# Designing a nanobody against the ribonuclease VapC

The target is VapC, a bacterial ribonuclease. Its site is a mostly helical surface with adjoining loops, where nonpolar and charged side chains lie close together.

Target sequence: MRPILLDTNAYSDFMQGVADIVEIIALADRIYLSSTVLGELLSGFAVGKREAQNRLELTKFLRSPRVEILSITDSTADFYATIYANLRRKGRPIPTNDMWIAASAMECGAILITRDQHFAHIENLRLGQTAADIMP

Starting nanobody: QLQLVETGGGLVKPGGSLRLSCVVSGFNISLYYLAWVRQAPGKELEWVSDILPILDSIYYADSVKGRFTISTDNAKNTLYLQMSSLKPEDTAVYYCARGGIGNSAGMDYWGQGTQVTVSS

Predicted structure:
Amino acid sequence: MRPILLDTNAYSDFMQGVADIVEIIALADRIYLSSTVLGELLSGFAVGKREAQNRLELTKFLRSPRVEILSITDSTADFYATIYANLRRKGRPIPTNDMWIAASAMECGAILITRDQHFAHIENLRLGQTAADIMP
Amino acid sequence: QLQLVETGGGLVKPGGSLRLSCVVSGFNISLYYLAWVRQAPGKELEWVSDILPILDSIYYADSVKGRFTISTDNAKNTLYLQMSSLKPEDTAVYYCARGGIGNSAGMDYWGQGTQVTVSS
């Protein structure tokens, strides 16, 4: 089974108990968070009213043996450059953080779990929103 | 109807072992935080251990690390606390409780409690 990578909203949906993401998490063998997603989560916590509580919840999530944080490396940058060039040729710019998230997903062969339609413009990126989308 | 029912408490000598069980009905235990919380006489509630089975995420308080083991049996819808190397300070009423995935503020359902007494 392919690993999954959660975007920022997918993590938040899990914490709210959203049924589709809960089922995805239950079935997945390996769950990634990229450093870019972590940065978005932590910055949101830092400007919000519940930082300590939100950080504790994230710590508990990261304790799972099925969860792994992905670093950005020179290999990730190669995927990023390909994404950037393809989107530029199409005239379809997307936010920089979304390109890094997609690069991380493609680098590790993961299905990106997201509701964000920006990702649909990226060639060869596997996307999922439901448990059916992650099954072989 | 949601129910959590603790069993397995009793009197044990220091250094002994007990296994507490919490039989759950009315919900799927794999989808919630499940916790053991204890209250010694005259003291506030103390968080002992919790588990989120869907993620295999486990926590232990420092006071019980290495001595207690939390686990679940999904087929029996049951939460366990295996207690070893028991000390007099472990004497308390032990509760099992349920909370939501993203709710660190509270447990919404509690069992009746089971008494553990560690004494010579």

The site spans target residues from F14 to A26 and from R50 to R66. Numbering is sequential along each chain and follows no antibody scheme. All structures and binding effects here are computed predictions, not experimental findings.

## Round 1

Q: Is Y33W, in the binder's CDR1, an upgrade?

A: No, it is a predicted downgrade. Y33 rests against target K60, whereas the tryptophan variant cannot be placed reliably on the target. The larger ring may not fit there. The starting design remains the running best.

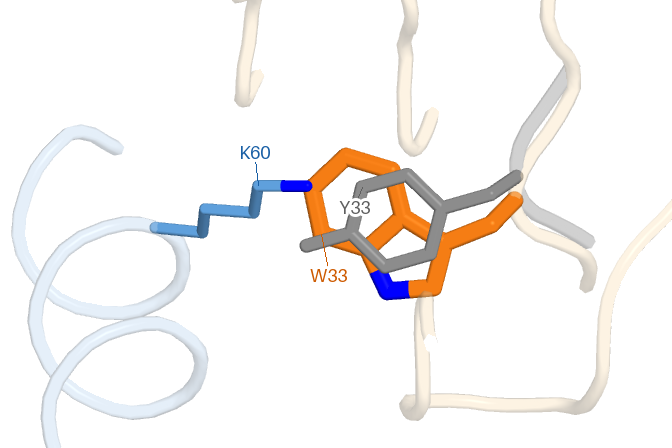
Y33W beside target K60, with the old side chain gray, the new one orange and the target blue. The close-ups each come from a single predicted structure, whose polar contacts are dashed; the text follows the consensus of the predictions, so the two can differ.

## Round 2

Q: Could Y33F with the CDR2 edit S57K weaken the interaction?

A: Yes, it is predicted to weaken it, and both edits are dropped. Y33 touches target K60, and binder S57 hydrogen-bonds to that lysine's backbone. The variant loses both hydroxyl groups and has no dependable bound structure. Either edit could be responsible.

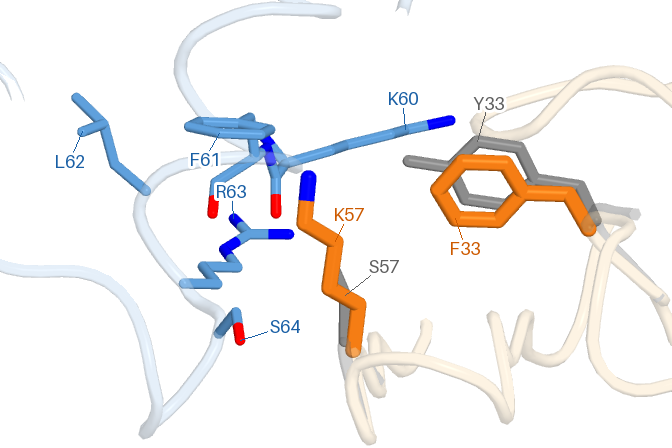
S57K and Y33F, laid onto the earlier design's pose, near target K60 through S64.

## Round 3

Q: What would you expect from L52F in CDR2?

A: Expect roughly unchanged binding. L52 has no lasting target contact, while F52 reaches target F14, and binder D56 gains a salt bridge to target R66. These additions leave the flat result unexplained. The edit is not kept.

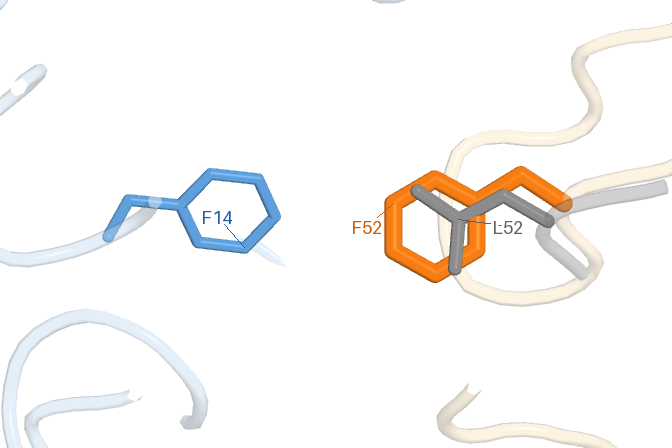
L52F beside target F14.

## Round 4

Q: Is L55G in CDR2 with N103H in CDR3 an upgrade?

A: No, the pair is a predicted downgrade and is discarded. L55 nestles against target F14, I25, F61 and S64, while N103 only grazes target E57. The variant's placement is uncertain. Losing the leucine's nonpolar packing is a plausible cause, though the histidine may contribute.

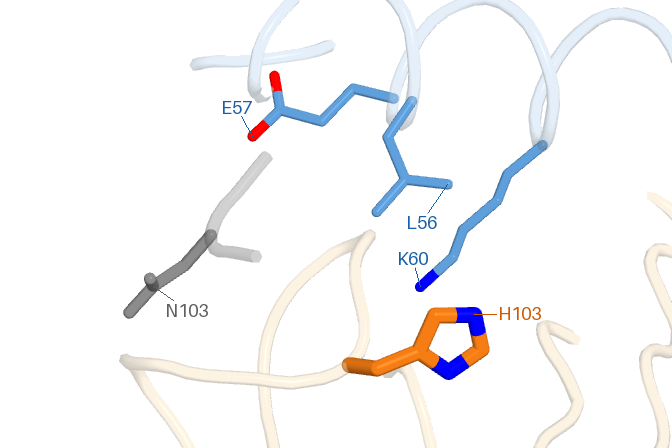
N103H, laid onto the earlier design's pose, near target L56, E57 and K60.

## Round 5

Q: Could L55S with the CDR3 edit S104K weaken the interaction?

A: Yes, weaker binding is predicted, so the running best stands. Before the edits, L55 fills a nonpolar patch and the S104 backbone hydrogen-bonds to target E57. Afterward, no convincing bound arrangement emerges. Small, polar serine probably replaces leucine poorly, but its effect cannot be separated from the lysine's.

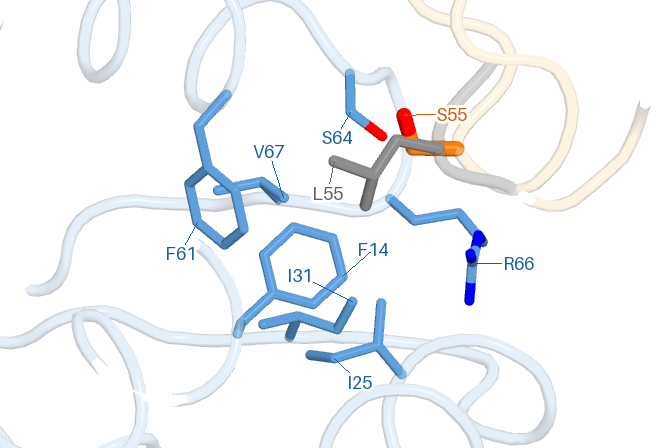
L55S, laid onto the earlier design's pose, among target residues including F14, I25, F61 and S64.

## Round 6

Q: What would you expect if Y33F and L55G were applied together?

A: Expect weaker binding, likely. The pair removes the hydroxyl from the ring beside target K60 and the whole side chain facing target F14, I25 and F61. The new contacts are too uncertain to describe, and neither edit is isolated. Both are set aside.

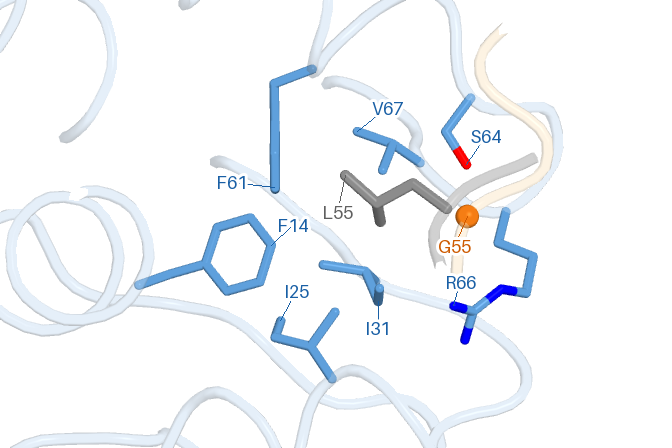
L55G, laid onto the earlier design's pose, among target residues including F14, I25, F61 and S64.

## Round 7

Q: Is P53Q in CDR2 with N103G an upgrade?

A: Yes, a predicted upgrade, and both edits enter the running best. Binder position 53 makes no consistent contact before or after. N103 brushes target E57, and G103 brushes target E57 and K60. Binder D56 gains a salt bridge to target R66, although that bridge brings no net gain in round 3. Removing a proline and adding a glycine may let the loops settle better, but the contacts alone do not explain the result.

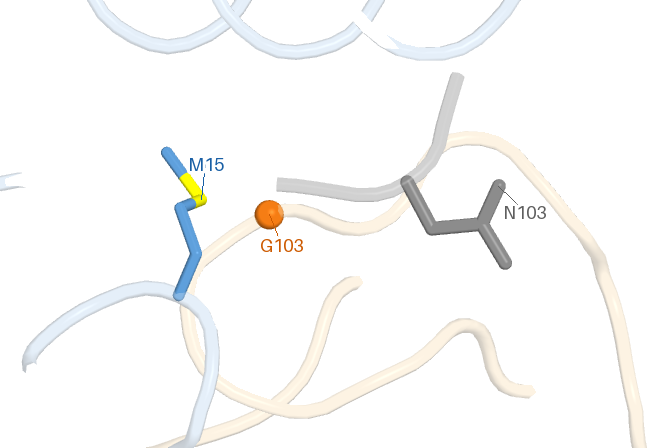
N103G near target M15, with the old binder laid onto the new pose.

## Round 8

Q: Could I54L in CDR2 with G106R in CDR3 weaken the interaction?

A: Unlikely; the pair is predicted to strengthen it and is carried forward. Like I54, L54 lies against target F14 and A26 and makes a backbone hydrogen bond to target R66, but it also reaches target V22. G106 skims target Q53, whereas R106 sits near target R50, a normally unfavorable pairing of positive charges. Binder G103 gains a backbone-to-backbone hydrogen bond with target F14. The added packing and bond may outweigh any repulsion, though neither edit can take sole credit.

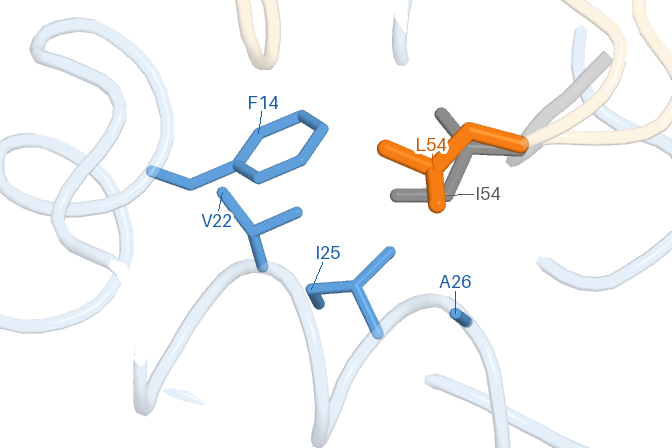
I54L beside target F14, V22, I25 and A26.

## Round 9

Q: What would you expect from S57T in the binder?

A: Expect stronger binding, probably. In the running best, S57 only just reaches target K60. T57 instead fits against target R63 and S64, while binder Y59 loses its packing on R63. Threonine's extra methyl group may fill this space better while keeping a hydroxyl. The edit is kept.

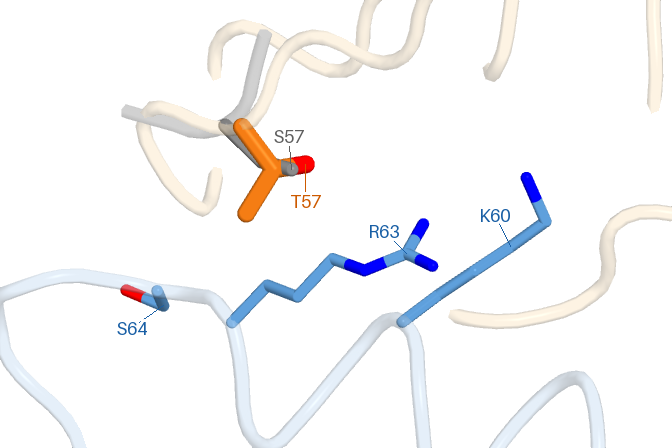
S57T beside target K60, R63 and S64.

## Round 10

Q: Is the CDR2 pair L55V and D56Q an upgrade?

A: No, it is a large predicted downgrade and is dropped. V55 keeps leucine's contacts with target F14 and F61 and the backbone hydrogen bond to target S64, but no longer packs against S64. Q56 stays on target P65, while the salt bridge to target R66 becomes a hydrogen bond. Elsewhere, binder Y59 replaces binder A105 against target K60, and binder I101 meets target V22. The shorter side chain and lost charge probably cost more than these shifts return.

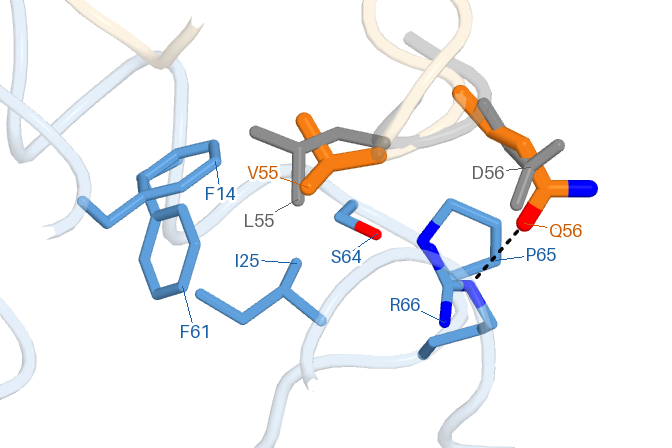
L55V and D56Q among target residues including F14, F61, S64, P65 and R66.

## Round 11

Q: Could D56Q alone weaken the interaction?

A: Yes, it is predicted to weaken it, so D56 stays. Glutamine preserves the contact with target P65 but loses the salt bridge to target R66, which suggests that the negative charge matters. The drop is smaller than in round 10, implying that L55V adds its own cost there.

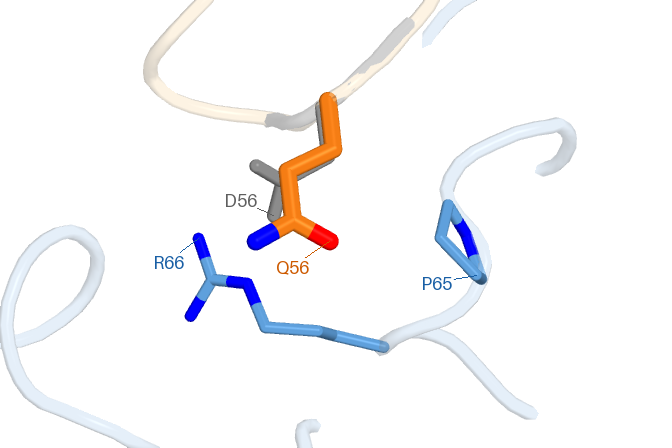
D56Q beside target P65 and R66.

## Round 12

Q: What would you expect if L54I and D56G were applied together?

A: Expect much weaker binding. I54 trades target V22 for I25 and retains the leucine's other contacts. G56 loses the salt bridge to target R66 and most of the contact with target P65. Given round 11, removing aspartate probably accounts for part of the loss, but the return to isoleucine may also matter. Neither edit is kept.

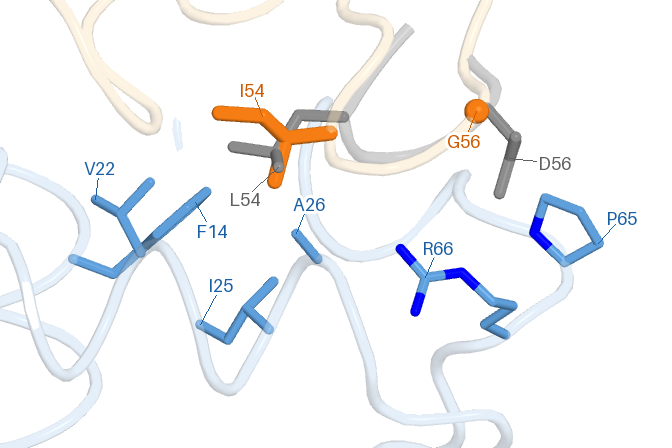
L54I and D56G beside target F14, V22, I25, A26, P65 and R66.

## Round 13

Q: Is the CDR2 pair L52F and Y59L an upgrade?

A: Yes, a predicted upgrade, and both edits join the running best. F52 meets target F14, where L52 has no stable contact. Y59 only grazes target R63, whereas L59 lies against target K60 and R63, perhaps along their nonpolar stems. L52F alone is neutral in round 3, but the binder has since changed, so the gain cannot be assigned to Y59L alone.

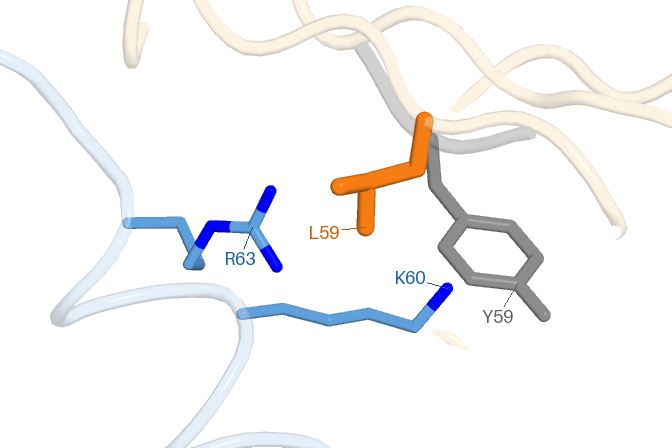
Y59L beside target K60 and R63.

## Round 14

Q: Could I101P in CDR3 weaken the interaction?

A: Unlikely; it is predicted to strengthen it, and the edit is kept. I101 rests on target G17, while P101 lightly touches target F14, M15, Q16 and G17. Such faint contacts do not explain the gain. Proline may help by holding CDR3 in a suitable shape.

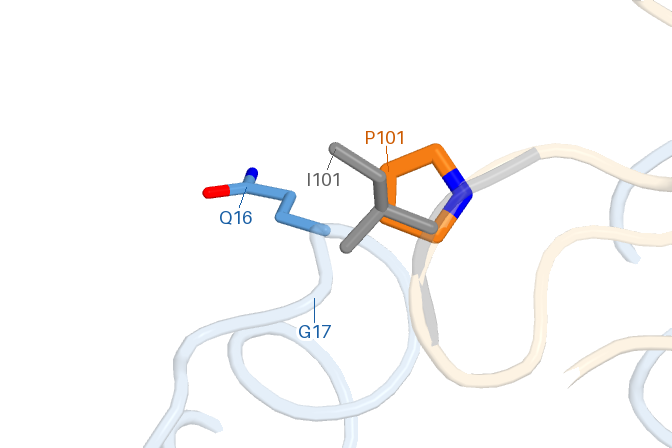
I101P beside target Q16 and G17.

## Round 15

Q: What would you expect from P101S with G103Y?

A: Expect much weaker binding. Of proline's light contacts, S101 retains only target M15. Y103 lies against target F14, G17 and V22, and this position's backbone hydrogen bond moves from target F14 to M15. Binder S104 gains a hydrogen bond to target E57. The added contacts do not account for the loss; replacing both proline and glycine may disturb the loop's shape. The pair is discarded.

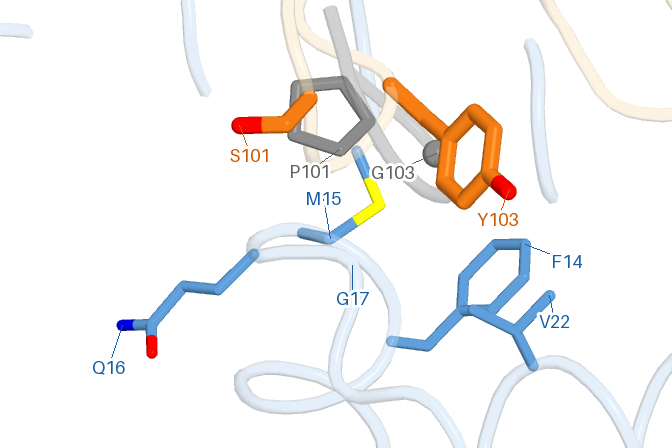
G103Y and P101S beside target F14, M15, Q16, G17 and V22.

## What this target wants from a binder

The best design overall comes from round 14 and is predicted to bind far better than the start. It carries L52F, P53Q, I54L, S57T, Y59L, I101P, N103G and G106R.

Final nanobody: QLQLVETGGGLVKPGGSLRLSCVVSGFNISLYYLAWVRQAPGKELEWVSDIFQLLDTILYADSVKGRFTISTDNAKNTLYLQMSSLKPEDTAVYYCARGGPGGSARMDYWGQGTQVTVSS

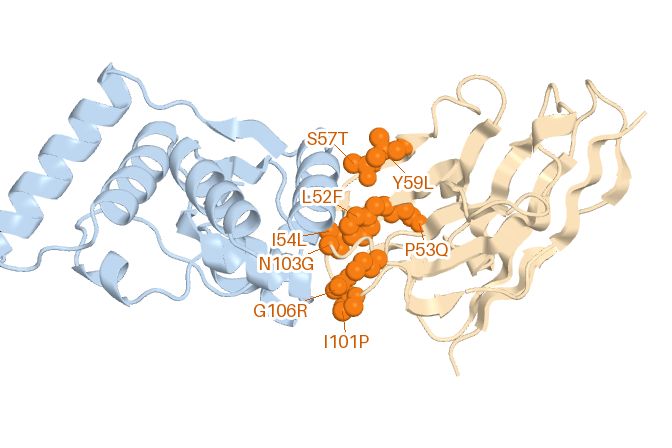
The final complex, with the target pale blue, the binder pale orange and side chains that differ from the start as orange spheres.

The predictions favor an interface carried mainly by CDR2. Binder F52, L54 and L55 gather nonpolar side chains around target F14, with L54 extending to target I25 and A26, and L55 to target F61 and S64. Both leucines also make backbone hydrogen bonds. Beside them, the predictions favor a negative charge at binder position 56 to pair with target R66, and threonine at 57 against target R63 and S64, with binder L59 also on R63.

Target K60 is held by binder Y33, A105 and a salt bridge from D50, though the last two are never edited. In CDR3, the favored design has proline at 101 and glycine at 103, whose backbone bonds to target F14. Binder Q53 and R106 arrive only in paired edits, so their individual value is unknown.

The predictions argue against tryptophan at binder position 33 and against removing the charge at 56. Combinations that include Y33F, shrink L55, or replace P101 and G103 together also fare poorly. Extra contacts alone do not guarantee better predicted binding.